Student: The target is a Sel1 repeat family protein from Nitrospinaceae, possibly just one domain of it: MTEDSNGLEEEILELYREPVIGSGYGNTYGEQNLVALVEKYRSLSDEGMHFMSDLVTAYSTSTDLATSYISVGVLHAIGLNDQVEKAYDWAKTQDEAASITSHFDIGKSLSDHFIKNF

The starting design is a 70-residue minibinder: SEELIEFIEFLIKQIKNIIKEIEEKVEKLESGEPSPEERKRIIGRIEQLINILTFLLRVLERVIEELEQQ

The two are predicted to dock like this:
């Protein structure tokens, strides 16, 4: 159980960082990462989905914008609207609230454009 | 293609906002007021903003190509 969770966690973390094809600016922090994460989520068992949704939720409240805005996009795409709202609530408490919420809007818009809903 | 045009307008708006944000942070660095630790955080945020900007420019290019094929 714990070893499966560590392996799964590492796979998920790599999807946040890994360029899908080669090295380049367009593959690192955007729609391809979002799509890969959502596809990973859809491939998991119910237990894996629960683990991944908790992990992505944890990353959605980070001042590392590359991580948090993609996480919000994933949460939005998989239908966890309460968690999306909580991420926005957290963002509004931050020093750069306007910047963070604007980036979250980008994540949701990418999800709407590139991901078909469940 | 109305949806594509609306998406293009959204992307352009976000690109402008990110450029403005980068300019403001560069101005802060040029002021000399931030501490060494603050400077490191500001530089890190600028790097994140450049990555997102570069990504949005690539998405914009692809959406424009999609529009041209319609």
């Amino acid at each position: 159980m714990t070893e499966d969770s560590n392996g799964l966690e590492e796979e998920i973390l790599e999807l946040y960082r890994e360029p899908v094809i080669g090295s380049g600016y367009g593959n690192t922090y955007g729609e391809q990462n979002l799509v890969a994460l959502v596809e990973k989520y859809r491939s998991l068992s119910d237990e894996g989905m629960h683990f991944m949704s908790d992990l992505v939720t944890a990353y959605s409240t980070s001042t590392d914008l590359a991580t948090s805005y993609i996480s919000v996009g994933v949460l939005h795409a998989i239908g966890l609207n309460d968690q999306v709202e909580k991420a926005y609530d957290w963002a509004k408490t931050q020093d750069e609230a306007a910047s963070i919420t604007s980036h979250f809007d980008i994540g949701k818009s990418l999800s709407d454009h590139f991901i078909k809903n469940f | 293609s109305e949806e594509l045009i609306e998406f293009i307008e959204f992307l352009i708006k976000q690109i402008k906002n990110i450029i403005k944000e980068i300019e403001e942070k560069v101005e802060k660095l040029e002021s000399g007021e931030p501490s060494p630790e603050e400077r490191k955080r500001i530089i890190g945020r600028i790097e994140q903003l450049i990555n997102i900007l570069t990504f949005l420019l690539r998405v914009l290019e692809r959406v424009i190509e999609e529009l041209e094929q319609q």

What is the site like?

Tutor: It is mostly helical, including the target's stretch from Ala98 to Phe114, with some strand and loop residues alongside. The starting binder has no reliable placement on it. All structures and binding effects here come from prediction, not from laboratory measurement. Each step edits the incumbent, the best design so far.

Student: Does Phe7Leu/Phe10Ile/Ile52Met damage the interface?

Tutor: Yes, predicted binding suffers. The binder trades two rings on helix 1 for smaller side chains and loses a branched one on helix 2. Neither version docks convincingly, so contacts cannot explain it. The starting design stays.

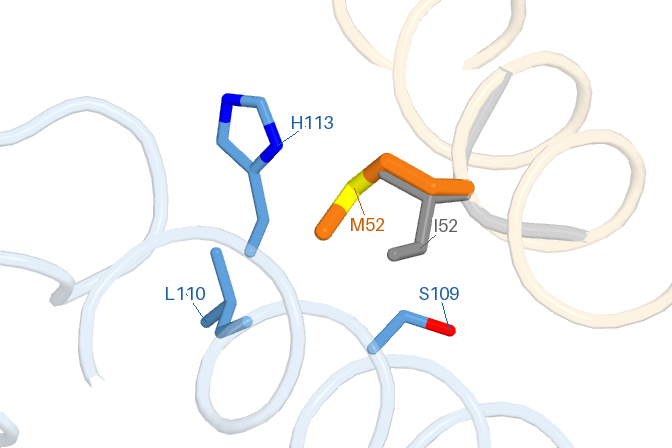
Ile52Met near target Ser109, Leu110 and His113, with the old binder overlaid on the new pose, the old side chain gray, the new orange and target residues blue. Throughout, dashed lines are the polar contacts of just the one model drawn; a bond that most other predictions lack is treated as absent in the text.

Student: Would Ile52Lys bind better or worse than the incumbent?

Tutor: Worse, as modelled, so it is dropped. A charge replaces a hydrophobic side chain, which could be costly if buried, but there is still no dependable pose to judge from.

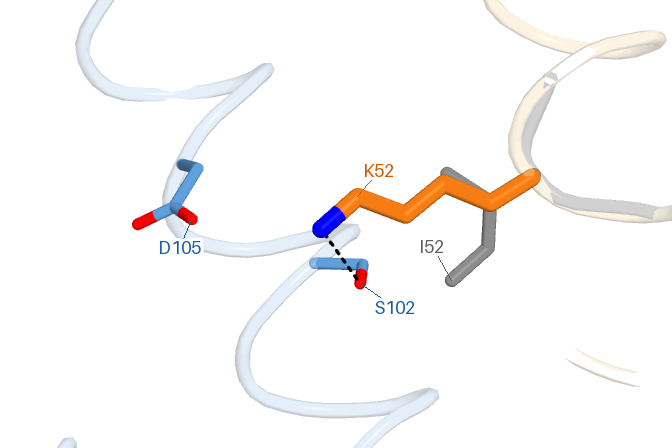
Ile52Lys near target Ser102 and Asp105, with the old binder overlaid on the new pose.

Student: Is Arg45Lys/Ile52Gln/Arg62Tyr harmful or helpful?

Tutor: Harmful, the prediction suggests. On helix 2, binder position 52 turns polar and two arginines go. The placement remains uncertain, so the cause is unclear, and we keep the starting design.

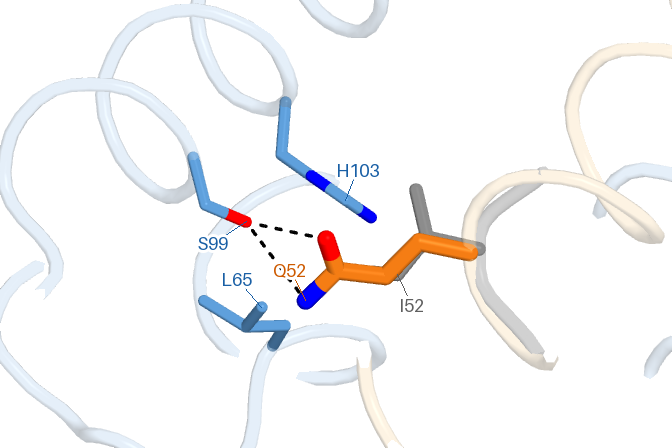
Ile52Gln near target Leu65, Ser99 and His103, with the old binder overlaid on the new pose.

Student: What is the expected outcome of Ile52Met alone?

Tutor: Greatly improved predicted binding, making this the incumbent. A definite pose appears, with binder Met52 nestled against target Tyr29, Tyr69, His103 and Ile106. Flexible and nonpolar, methionine probably fits these rings better than branched isoleucine or charged lysine. The phenylalanine edits accompanying it in the first step apparently masked its benefit.

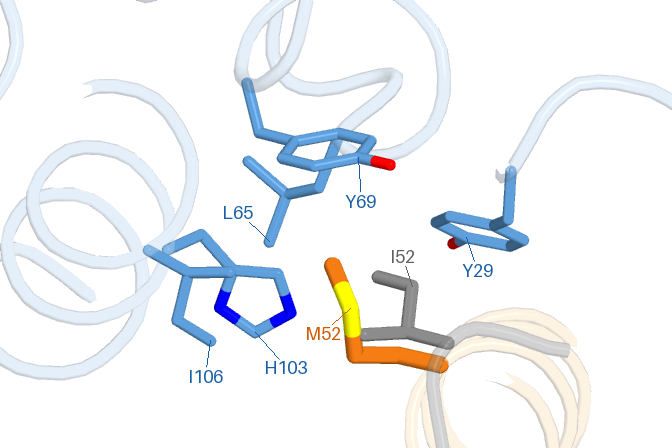
Ile52Met with target Tyr29, Leu65, Tyr69, His103 and Ile106.

Student: What's Phe10Leu likely to do?

Tutor: Diminish predicted binding, so Phe10 stays. The binder's ring lies against target Ile106 and Ser109, whereas leucine only grazes Ser109. That loss of hydrophobic coverage may be the cost.

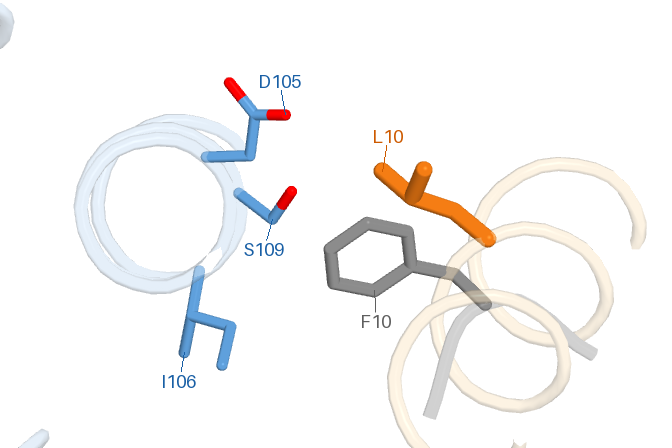
Phe10Leu with target Asp105, Ile106 and Ser109.

Student: Is Glu38Lys positive, negative or null for affinity?

Tutor: Null, by the prediction. Neither side chain at this helix 2 position makes lasting contact with the target, which probably explains why reversing the charge matters so little. It is not kept.

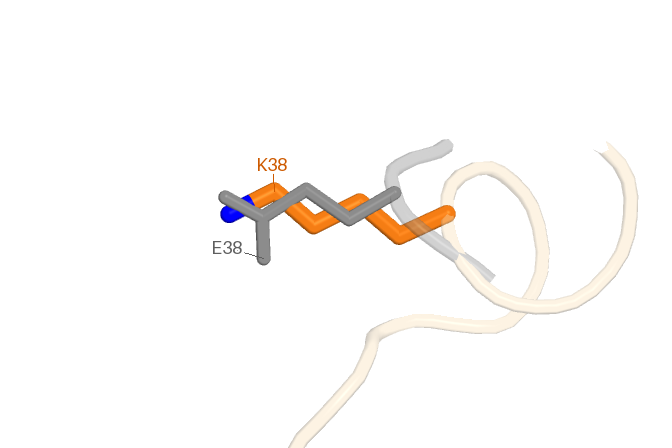
Glu38Lys, with no target residue close enough to draw.

Student: Does Lys25Met/Leu56Tyr/Arg62Lys hurt the interface?

Tutor: Yes, predicted binding suffers badly and the pose becomes unreliable. In the incumbent, which stays, Lys25 and Arg62 form salt bridges with target Glu96 and Glu31 respectively, and Leu56 rests on target Ile106. Methionine cannot form a salt bridge and tyrosine may crowd Ile106, but the effects cannot be separated.

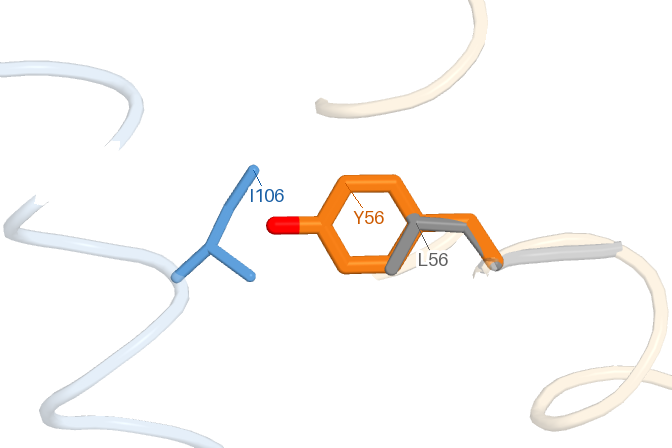
Leu56Tyr beside target Ile106, with the variant overlaid on the earlier pose.

Student: Would Phe7Leu by itself bind better or worse?

Tutor: Far worse, as computed, and it is rejected. Binder Phe7 sits against target His113 and Phe114, and with leucine the complex has no trustworthy placement. An aromatic ring among those rings appears to anchor this end of helix 1.

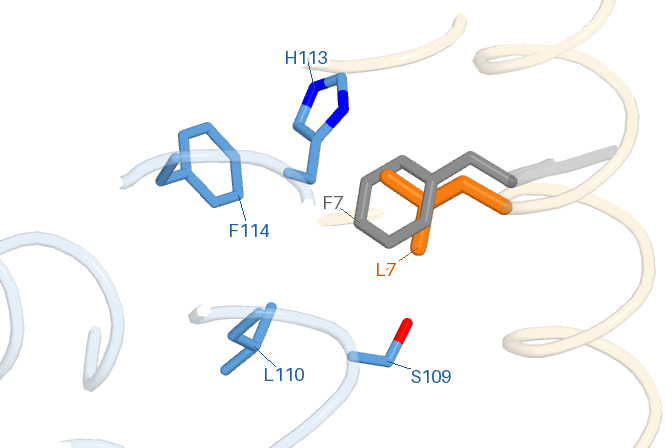
Phe7Leu with target Ser109, Leu110, His113 and Phe114.

Student: Is Glu21Leu/Val59Ile/Arg62Lys harmful or helpful?

Tutor: Very helpful, according to the prediction, and all three edits carry forward. Binder Glu21 hydrogen-bonds to target Ser99 but lies near the like charge of target Glu96. Leu21 removes that charge and leans on target Ala98 and Ser99. Binder position 59 shifts from target Phe114 to Glu31, and Lys62 keeps the salt bridge to Glu31, now joined by binder Arg58. The hydrogen bond to target Ser102 passes from binder Gln14 to Asn17. Relief of repulsion is plausible, but no edit can take sole credit.

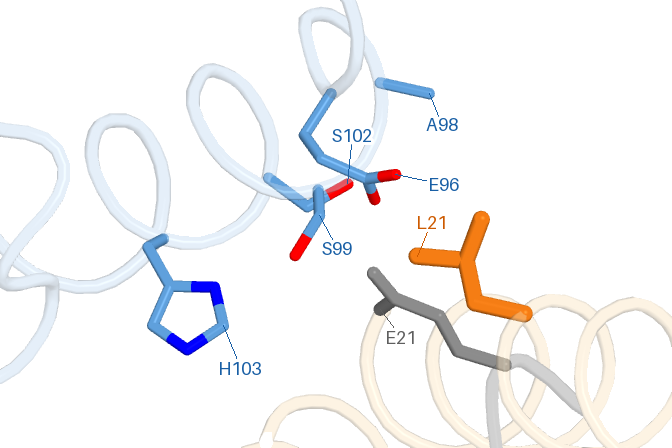
Glu21Leu with target Glu96, Ala98, Ser99, Ser102 and His103.

Student: What outcome is expected from Ile59Asn?

Tutor: Sharply diminished predicted binding, so Ile59 stays. The binder's isoleucine lies along target Glu31, and asparagine leaves the pose in doubt. Despite that acidic neighbor, the position seems to need nonpolar bulk. Asparagine is also less comfortable in a helix.

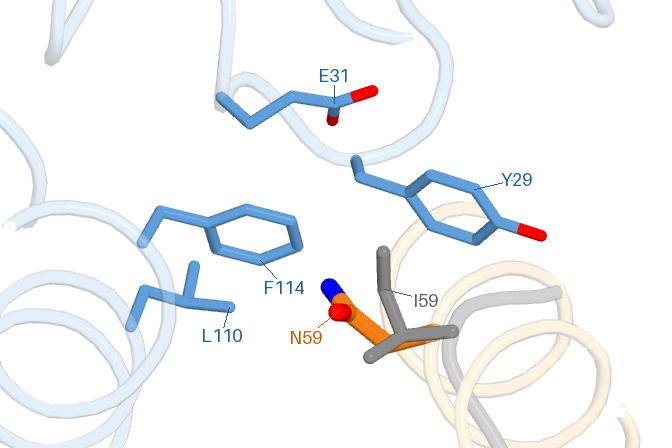
Ile59Asn with target Tyr29, Glu31, Leu110 and Phe114.

Student: What's Phe7Asn/Phe10Arg/Arg58Ala likely to do?

Tutor: Weaken modelled binding severely, with no credible pose left. Polar side chains replace the binder rings covering target Ile106, Ser109 and His113, and alanine cannot bridge to target Glu31. Any of these could contribute, and the incumbent stands.

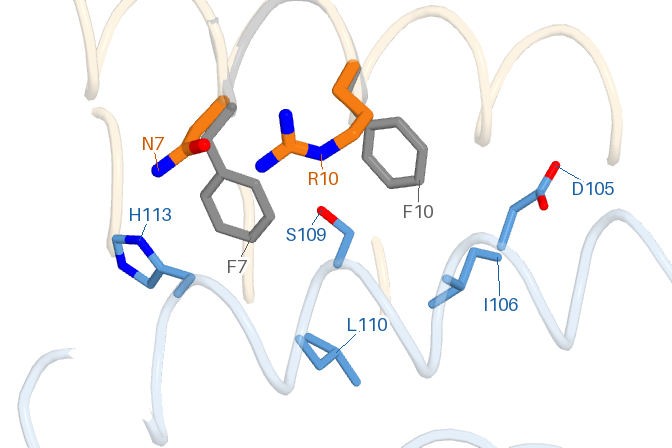
Phe7Asn and Phe10Arg near target Asp105, Ile106, Ser109, Leu110 and His113, with the variant overlaid on the earlier pose.

Student: How would you rate Glu3Gln for affinity?

Tutor: Null, as predicted, and it is not adopted. Binder Glu3 only brushes target Lys116, and glutamine makes no lasting contact. The opposite charges seem too loosely paired to matter.

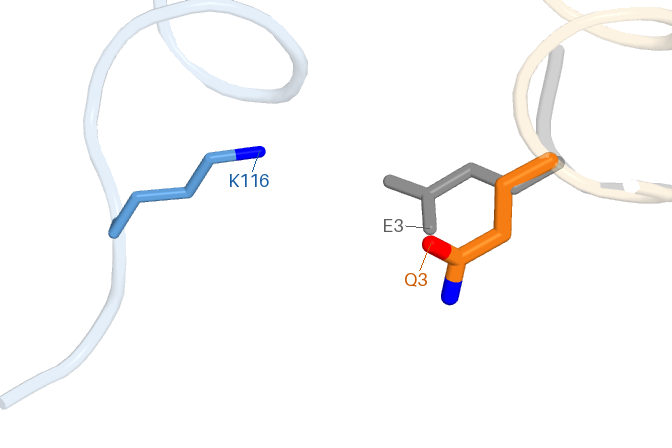
Glu3Gln with target Lys116.

Student: Does Arg45Tyr damage the interface?

Tutor: No, it is predicted to benefit binding and becomes the incumbent. Binder Arg45 lies against target Glu96, whereas tyrosine also covers target Leu65 and Ser99. Nearby, binder Arg41 gains a salt bridge to Glu96, and binder Lys25 and Gln48 gain hydrogen bonds to Ser99 and the target's Thr63 backbone, though Leu21 leaves Ser99. The broad ring probably fills this patch better.

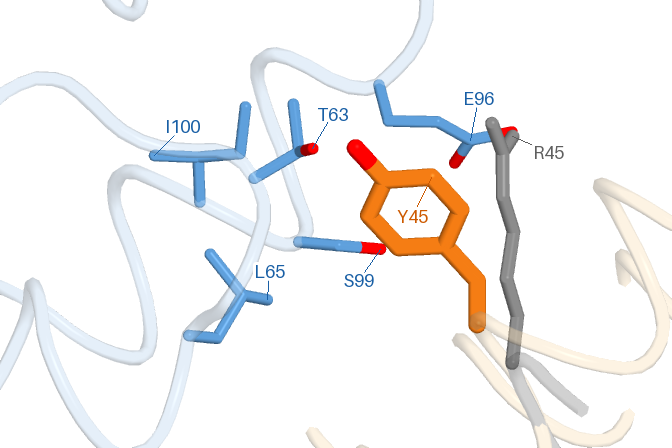
Arg45Tyr with target Thr63, Leu65, Glu96, Ser99 and Ile100.

Student: Would Phe10Leu bind better or worse on this incumbent?

Tutor: Neither; the prediction is about the same, and Phe10 is retained. Leucine again gives up target Ile106, but binder Ile18 now reaches it, and binder Gln14 hydrogen-bonds to target Ser109. These gains may compensate, although some contacts around binder Tyr45 disappear. An edit's cost can depend on the surrounding design.

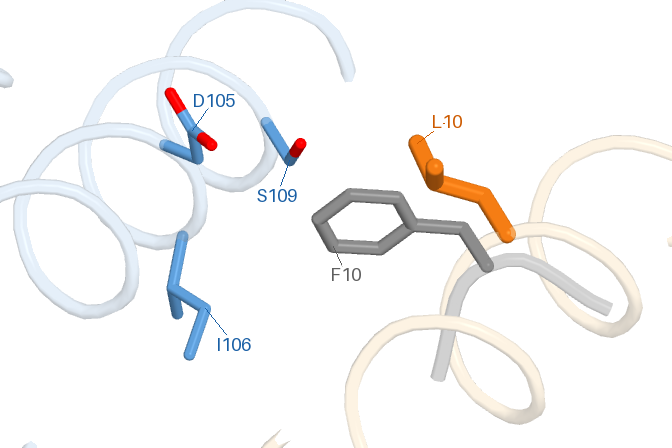
Phe10Leu in the Tyr45 design, with target Asp105, Ile106 and Ser109.

Student: And is Phe7Leu harmful or helpful now?

Tutor: Harmful in the prediction, though less so than before, so Phe7 stays. The binder's ring spans target Ser109, His113 and Phe114, while leucine reaches only His113. Binder Arg58 also loses its salt bridge. Leucine again seems a poor substitute for the ring.

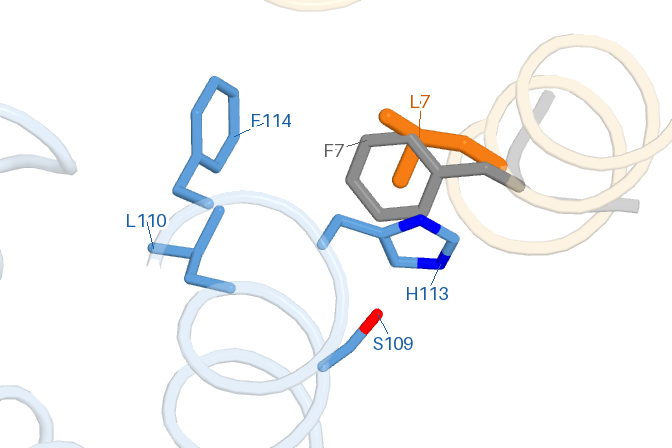
Phe7Leu in the Tyr45 design, with target Ser109, Leu110, His113 and Phe114.

Student: What is the expected outcome of Gln14Lys/Asn51Arg/Lys62Arg?

Tutor: Diminished predicted binding, so none is kept. Binder Lys14 still touches target Ile106, as glutamine does, and adds a salt bridge to target Asp105. Binder position 51 remains marginal, and Arg62 preserves the bridge to target Glu31, while Arg58 loses its own. The contacts do not clearly explain the decline, but a new salt bridge evidently guarantees nothing.

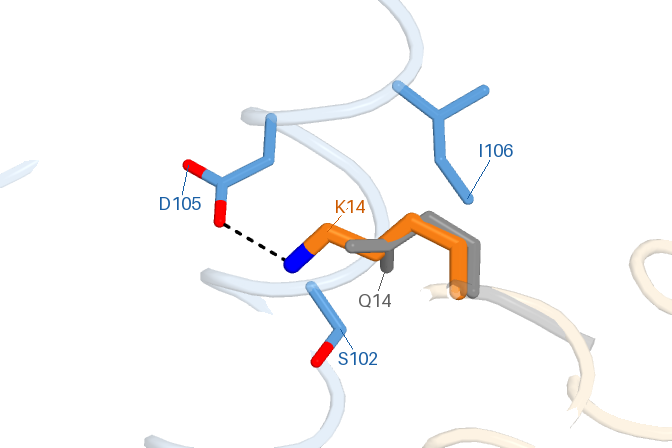
Gln14Lys with target Ser102, Asp105 and Ile106.

Student: What's Leu4Tyr likely to do?

Tutor: Essentially nothing to predicted binding, so the incumbent remains. Binder Leu4 skims target His113, and tyrosine settles against it. Binder Ile59 gains contact with target Phe114, while Arg58 loses its bridge to target Glu31. These shifts may cancel, or simply matter little.

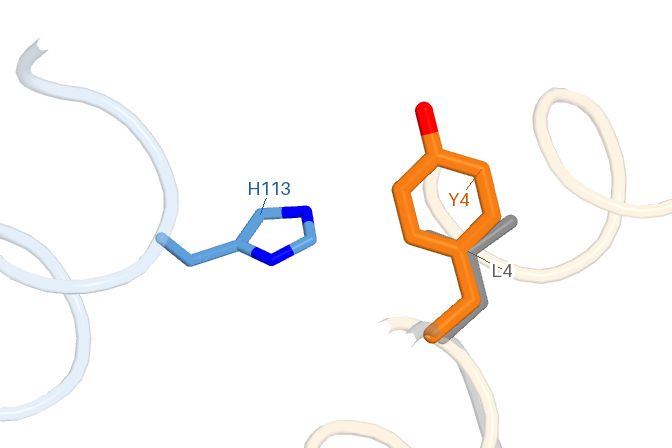
Leu4Tyr with target His113.

Student: Rate Leu21Phe/Gln48Phe/Ile59Thr for affinity.

Tutor: Strongly negative, as modelled, with no secure pose, so it is discarded. Binder Gln48 hydrogen-bonds to the target backbone at Thr63 and Leu65, which a phenylalanine side chain cannot do. Binder Phe21 may be too bulky against target Ala98, and Thr59 offers target Glu31 less nonpolar surface. Their individual shares are unknown.

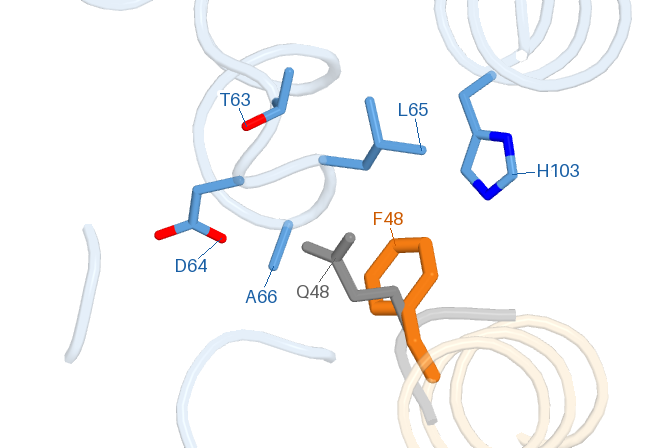
Gln48Phe with target Thr63, Asp64, Leu65, Ala66 and His103.

Student: Does Tyr45Val damage the interface?

Tutor: Yes, predicted binding suffers, and Tyr45 stays. Valine touches target Glu96 but misses Leu65 and Ser99. Binder Lys25 loses its hydrogen bond to Ser99, and binder Gln48 its bond to the Leu65 backbone. Valine probably lacks the ring's reach.

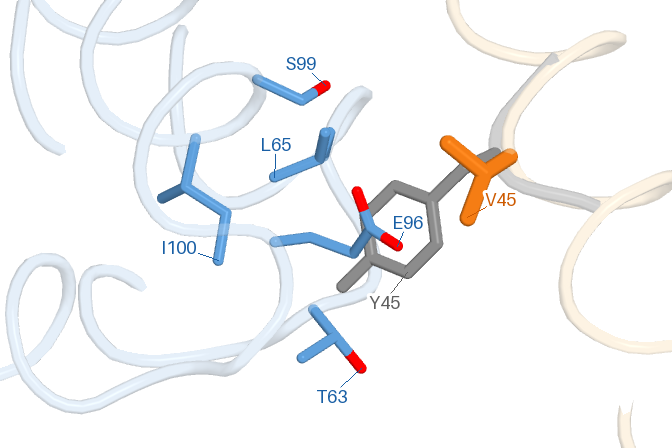
Tyr45Val with target Thr63, Leu65, Glu96, Ser99 and Ile100.

Student: Which design is best overall?

Tutor: The one carrying Glu21Leu/Arg45Tyr/Ile52Met/Val59Ile/Arg62Lys, which has a confident modelled interface and far better predicted binding than the start: SEELIEFIEFLIKQIKNIIKLIEEKVEKLESGEPSPEERKRIIGYIEQLINMLTFLLRILEKVIEELEQQ

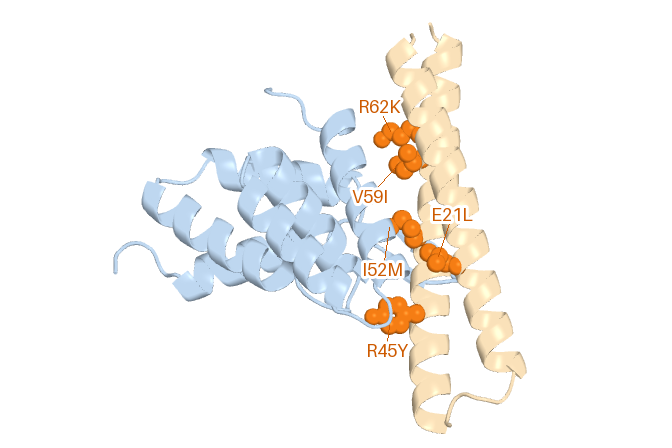
The whole final complex, with the target pale blue, the binder pale orange and side chains that differ from the start as orange spheres.

Student: So what does this target want from a binder?

Tutor: The predictions favor a nonpolar center, with binder Met52 against target Tyr69, His103 and Ile106. Beside it, binder Phe55 meets target Thr28, Gly30 and Leu110, and binder Leu56 meets Ile106, though neither is tested alone. They favor rings at binder position 7, against target His113 and Phe114, and at 45, across target Leu65, Glu96 and Ser99. The ring at binder position 10 matters less consistently, while 59 favors a nonpolar side chain such as isoleucine.

Around these, the favored design sets binder Lys25 and Arg41 against target Glu96, and binder Arg58 and Lys62 against target Glu31. Binder Gln48 bonds to the target backbone, binder Asn17 to target Ser102, and leucine replaces the acid at binder position 21.

In the binder, the predictions argue against shrinking the rings at 7 or 45, putting lysine at 52 or asparagine at 59, and, more tentatively, placing negative charge near target Glu96. The edits at peripheral binder positions 3, 4 and 38 offer no predicted gain.